Student: The target is the Gnk2-homologous domain of Arabidopsis putative cysteine-rich repeat secretory protein 35. Its strands and loops mix greasy, polar and charged groups. How can a nanobody cover the greasy ones without stranding the others?

The target sequence is FKNTFSMHNPNNVSSEPGSFDKMTRDFLYKLVQKASYPTVVEHQSTYYAAGEKKLGKRKLYAMMQCASDILQCKVCLEWCIRELPKCCDGKQGGRILGMSCNLRYELYPF

The starting nanobody is QVQLQESGGGLVQPGGSLRLSCAASGTGFRLLLMGWYRQAPGKERELVASILFPDRTKYAESVEGRFTISRDNVKNTLYLQMNSLKPEDTAMYYCRDEFRESWGQGTQVTVSS

Tutor: We can compare changes round by round, each made on the best design so far and carried forward only if I say so. All structures and outcomes here are computed, with no experimental check. Changes are always in the binder, and numbering runs sequentially along each chain, without an antibody scheme.

Student: The start has no reliable pose, so L52 in CDR2 has no known partners. Does L52R push predicted affinity up or down?

Tutor: Up, by a lot, and we keep it. A pose emerges with R52 against target M63, hydrogen bonding to the backbone of target F110. Arginine probably suits this spot because it offers a greasy stem and a polar tip.

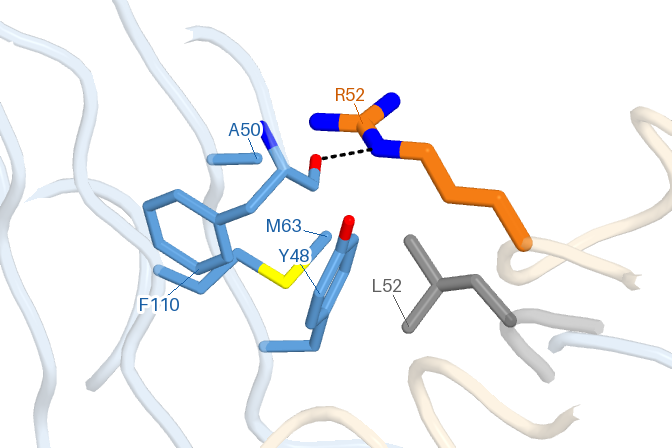
L52R near target Y48, A50, M63 and F110, with the old side chain gray, the new orange and target residues blue. The close-ups each come from a single predicted structure, whose polar contacts are dashed; the text goes by what most predictions agree on, which may be fewer bonds.

Student: In CDR1, R30 hydrogen bonds to target V41, Q44, T46 and Q65. In CDR3, F99 lies against target M63, L97, N102, L103, R104 and F110. Is R30N/F99S predicted to bind less or more avidly?

Tutor: Much less avidly, with no dependable pose. Shortening both side chains may sacrifice polar reach and nonpolar cover together.

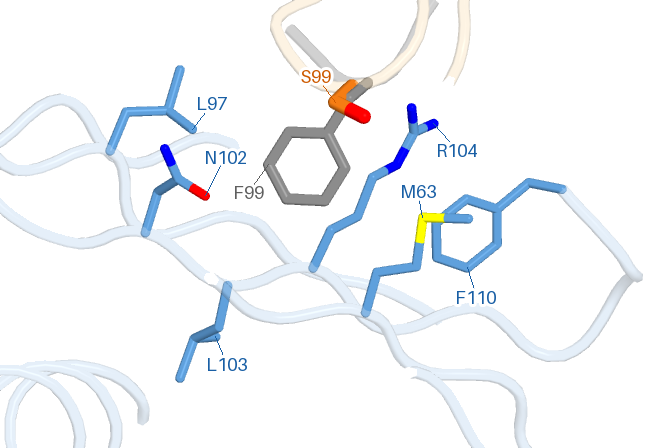
F99S, overlaid on the earlier pose, with target M63, L97 and F110.

Student: F29 in CDR1 nestles against target Q65 to A67 and M99 to C101. Does F29Y/F99W, which also enlarges F99 beside target L97, weaken predicted binding?

Tutor: Yes. Y29 adds hydrogen bonds to the target backbone from G98 to C101, and W99 bonds to target R95 and N102. But binder R30, L33 and E98 lose contacts, so the larger rings may displace their neighbours.

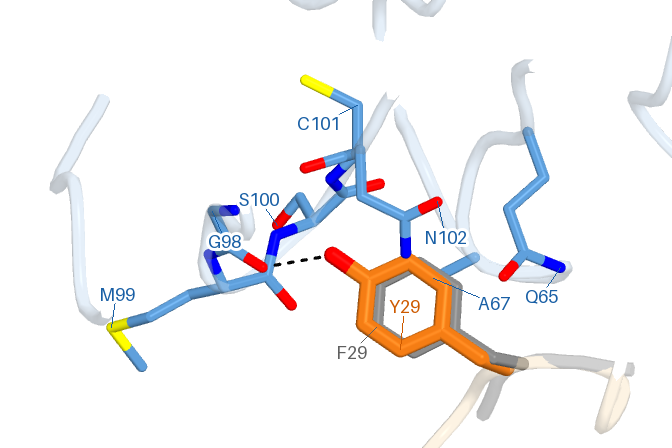
F29Y with target Q65, A67 and G98 to N102.

Student: F53 in CDR2 covers target V41, T46 and Y48. Which way does F53N move predicted affinity?

Tutor: Down. N53 keeps only Y48, while binder R30 loosens from target Q44 and R52 leaves target M63. In this setting, the ring seems to support the surrounding contacts.

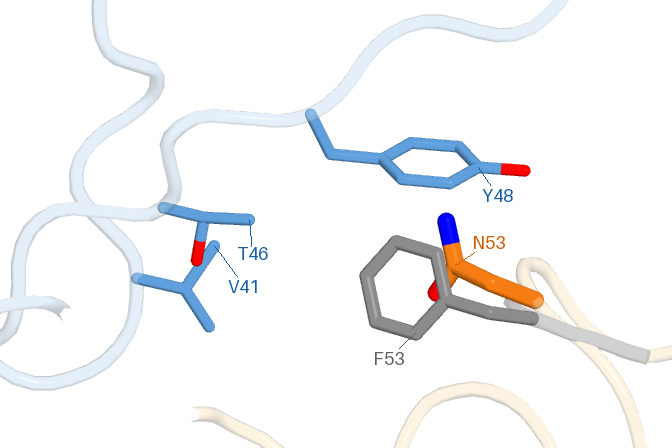
F53N with target V41, T46 and Y48.

Student: R30W/L33F replaces the arginine bonded to target Q44 and T46, and a CDR1 leucine touching target F110. Less or more avid in the prediction?

Tutor: Far less, and the pose becomes uncertain. Tryptophan cannot reproduce arginine's bonding, and either ring might crowd the interface.

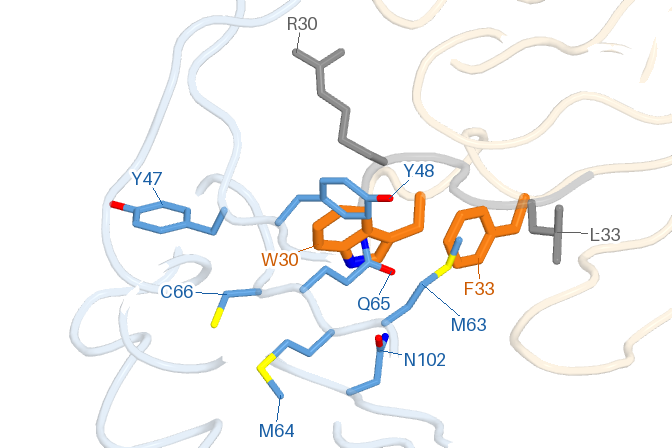
R30W/L33F, overlaid on the earlier pose, with target Y48, M63 and Q65.

Student: R30T/F53N/F99I alters the contacts with target Q44, Y48 and L97, among others. Is the modelled binding weaker?

Tutor: No, about unchanged, so we don't adopt it. T30 hydrogen bonds to target T46 and Q65, N53 to Y48, and I99's backbone to R95. Framework V74 gains target E42. These contacts may offset the lost aromatic packing.

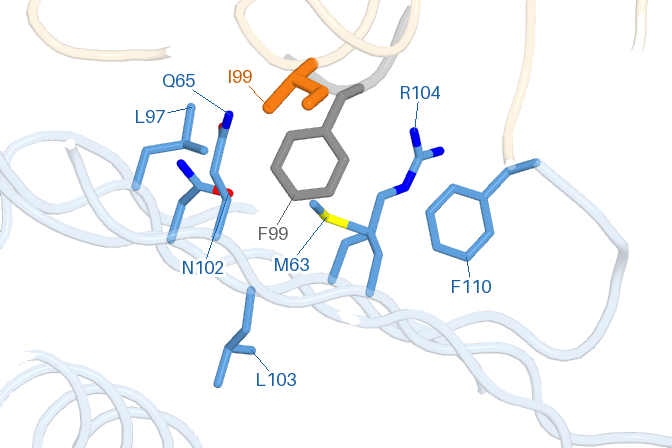
F99I with target M63, L97, N102 and F110.

Student: G28 in CDR1 bonds through its backbone to target S68, L32 rests on target Y48, M63 and Q65, and F53 covers target V41. Does G28R/L32D/F53E raise or lower predicted affinity?

Tutor: It lowers it sharply, leaving no trustworthy pose. Burying acids against nonpolar surface is costly, which could explain it, though R28 isn't separated from them.

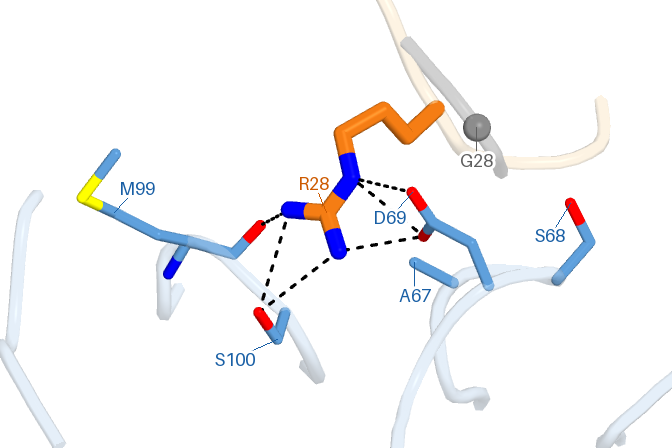
G28R with target A67, S68 and D69.

Student: R100 in CDR3 touches target L97 and bonds to target R95. With R30 by target Q44 and F99 by target M63 also replaced, how avidly should R30Y/F99L/R100F bind?

Tutor: Far less avidly, by prediction, and without a settled pose. Removing both arginines may cost polar interactions, but the changes can't be disentangled.

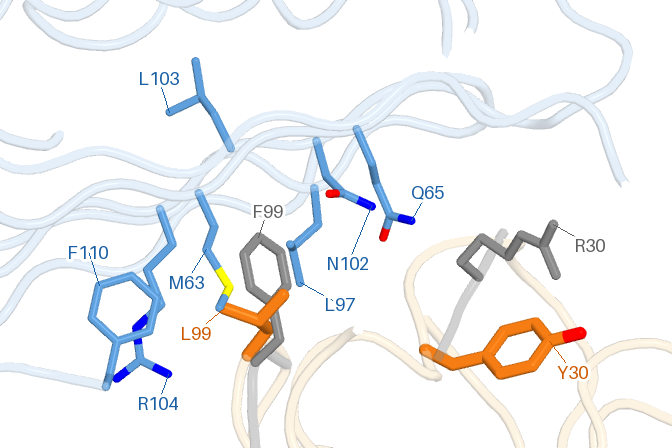
F99L and R30Y, overlaid on the earlier pose, with target M63, Q65 and L97.

Student: E101 in CDR3 forms salt bridges with target R95 and R104, and L32 lies on target Y48. Does L32F/E101Y make a weaker predicted binder?

Tutor: Yes, much weaker, with no convincing placement. Tyrosine cannot balance those positive charges, and F32 may be too bulky.

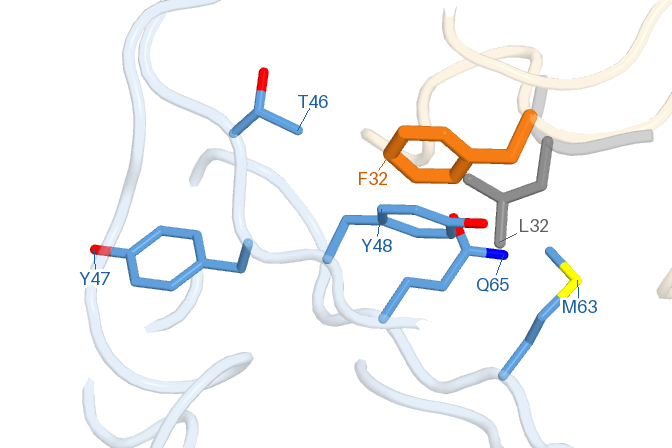
L32F with target Y48, M63 and Q65.

Student: L32 and R52 both touch target M63, and L33 touches target F110. Is predicted affinity up or down for L32D/L33I/R52T?

Tutor: Steeply down, and no clear pose remains. Threonine probably cannot reach as arginine does, and aspartate again lands beside nonpolar groups.

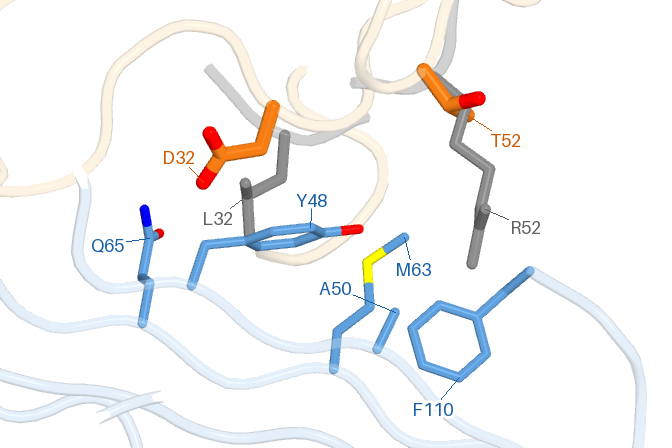
L32D and R52T, overlaid on the earlier pose, with target Y48, M63 and F110.

Student: R52 bonds to target F110, F53 covers target Y48, and F99 meets target L97. Would you expect R52M/F53L/F99Y to bind less or more avidly?

Tutor: Much less, in the prediction, which finds no firm pose. Methionine preserves a greasy stem but lacks arginine's hydrogen bonding tip, one possible cause among these changes.

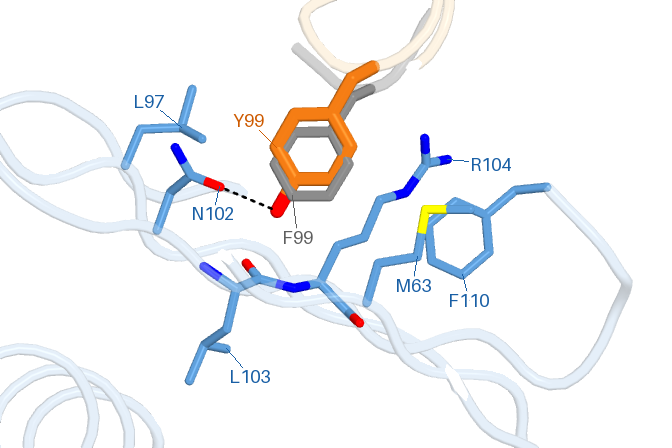
F99Y with target M63, L97, N102 and R104.

Student: L32G/F99L/E101F alters packing on target Y48 and L97 and the pairing with target R95. Does computed binding weaken?

Tutor: Yes, greatly, and the binder has no consistent position. Glycine offers no side chain for packing, and once more the acid facing the target's arginines is gone.

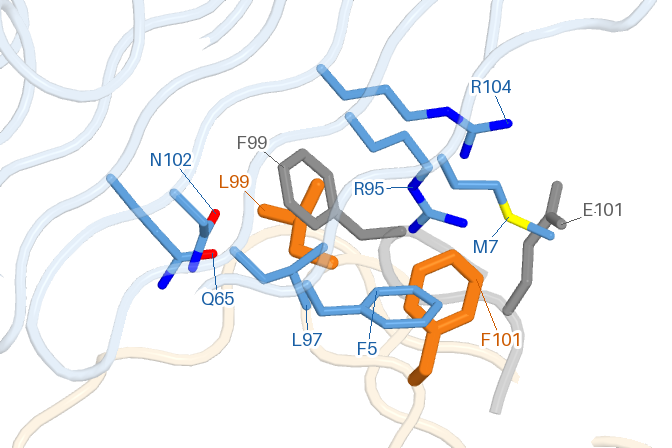
F99L and E101F with target R95, L97 and R104.

Student: R30, L32 and F53 together span target V41, Q44, T46, Y48, M63 and Q65. Where does R30L/L32K/F53Q take predicted affinity?

Tutor: Down. L30 keeps just its backbone bond to target Q65, while K32 and Q53 reach only Y48. Binder V74 gains target E42, but the thinner coverage probably outweighs that.

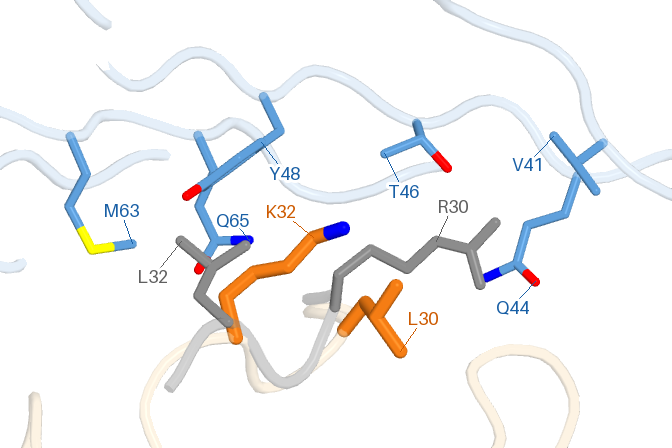
R30L and L32K with target Q44, T46, Y48 and M63.

Student: L32 and F53 share target Y48, and F99 spreads from target M63 to F110. Is L32I/F53N/F99I less or more avid as modelled?

Tutor: More avid, and it becomes the best design so far. I32 rests on target Y48, N53 grazes it, I99 meets M63, and binder V74 gains target E42. R30 actually loses hydrogen bonds, so the contacts don't explain the gain. Since F53N alone lowers predicted binding, its effect seems to depend on its neighbours.

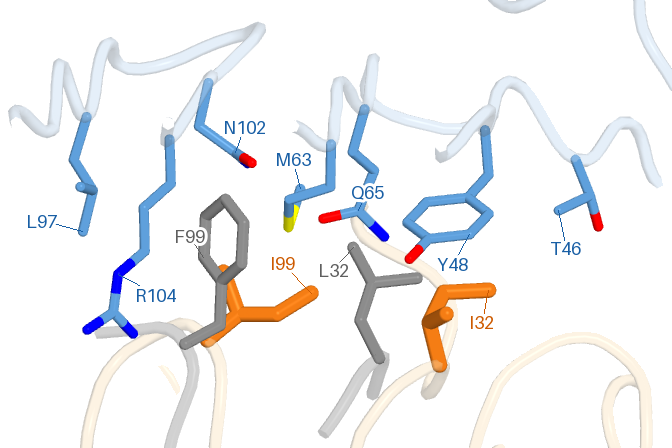
F99I and L32I with target Y48, M63 and L97.

Student: F29 still sits between target Q65 to A67 and M99 to C101. Does F29L weaken predicted binding?

Tutor: Yes, severely, and the pose is no longer credible. This single change suggests the pocket needs a flat ring that leucine cannot mimic. That fits tyrosine retaining the same packing earlier.

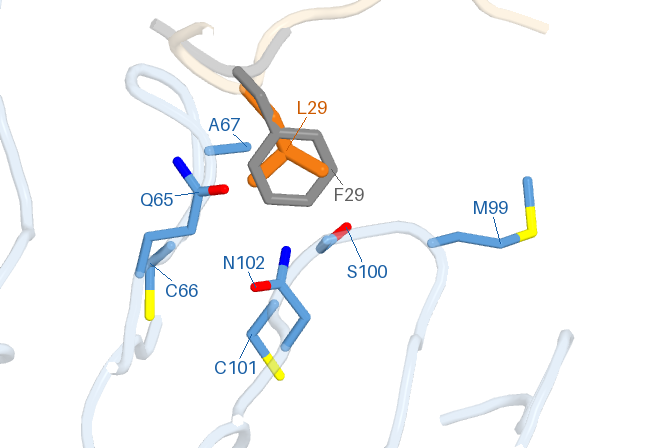
F29L with target Q65 to A67 and M99 to N102.

Student: G28 bonds to target S68, while E98 in CDR3 has no stable partner. Does G28K/E98R push predicted affinity up or down?

Tutor: Up, and both changes are carried forward. K28 preserves the backbone bonds and adds contact with target D69, plausibly helped by their opposite charges. R98 only brushes target R95 and F110. Neither change can take sole credit.

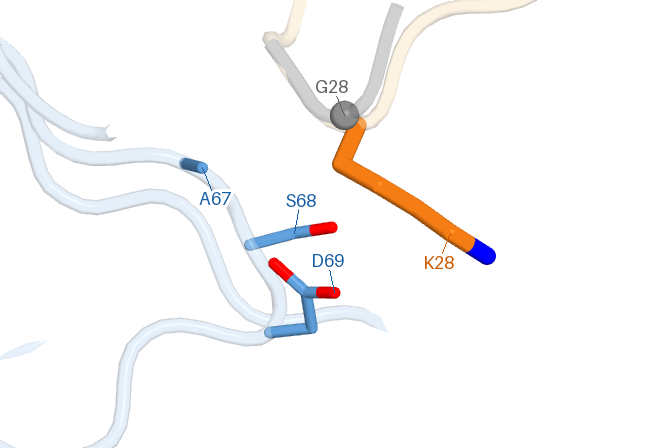
G28K with target A67, S68 and D69.

Student: I32 leans on target Y48, and R98 skims target R95 and F110. Is I32V/R98S expected to bind less or more avidly?

Tutor: Far less, as computed. V32 still meets target Y48, S98 grazes R104, and binder R30 gains packing on target Q44. Those small shifts don't account for such a drop.

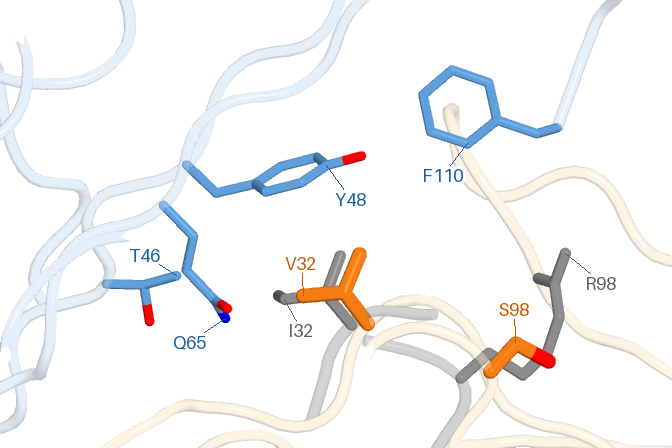
I32V and R98S with target T46, Y48, Q65 and F110.

Student: Does R98L alone, replacing that light touch on target R95 and F110, weaken the predicted binding?

Tutor: Yes, greatly. L98 hardly reaches target R95 and R104, binder L33 loses target F110, and binder D72 comes near the like-charged target E42. R98 may therefore matter indirectly, perhaps by shaping the binder's loops.

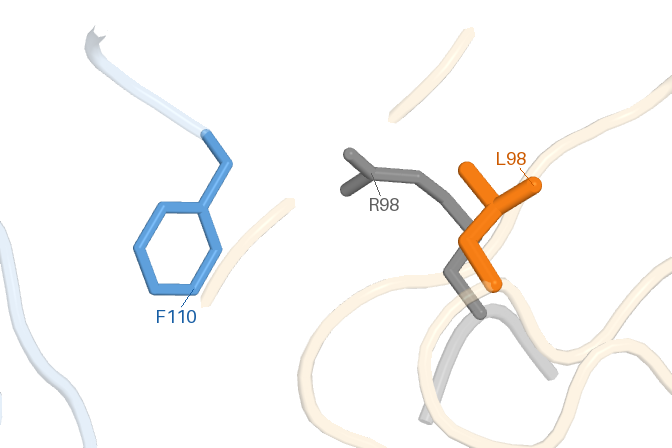
R98L with target F110.

Student: Which design comes out best overall?

Tutor: The one carrying G28K/L32I/L52R/F53N/E98R/F99I, with a confident modelled interface and far better predicted binding than the start.

Its sequence is QVQLQESGGGLVQPGGSLRLSCAASGTKFRLILMGWYRQAPGKERELVASIRNPDRTKYAESVEGRFTISRDNVKNTLYLQMNSLKPEDTAMYYCRDRIRESWGQGTQVTVSS

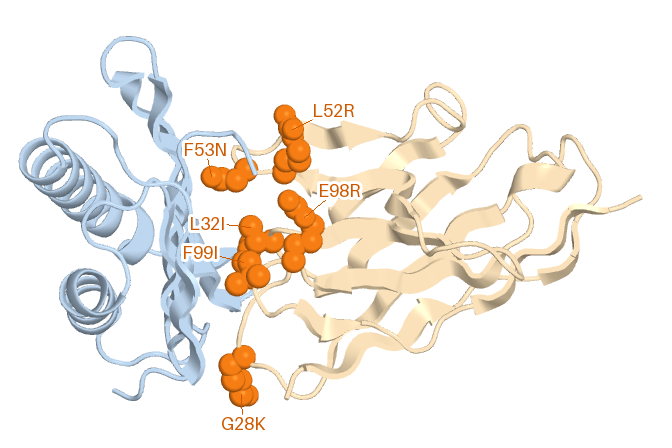
The final complex, with the target pale blue, the binder pale orange and side chains that differ from the start as orange spheres.

Student: So what does this target want from a binder?

Tutor: The predictions favor phenylalanine at binder position 29, in the pocket by target C66 and C101. Beside it, K28 meets target S68 and D69, and R30 bonds to Q44 and Q65. Medium-sized nonpolar residues suit 32 and 33, against target Y48 and F110, and V74 covers target V41 and E42.

In the final model, N53 hydrogen bonds to target Y48 and the backbones of A62 and F110, though it helps only as part of a combination that includes I32 and I99. The backbone of I99 and the acid E101 engage target R95, while R100 bonds to target Q65. Arginine is favored over leucine at both 52 and 98, although neither makes a steady contact in that model.

The predictions argue most directly against leucine at 29, 52 or 98. They also disfavor acids or rings at 32, and rings at 30 or 101, but that evidence comes only from combined changes.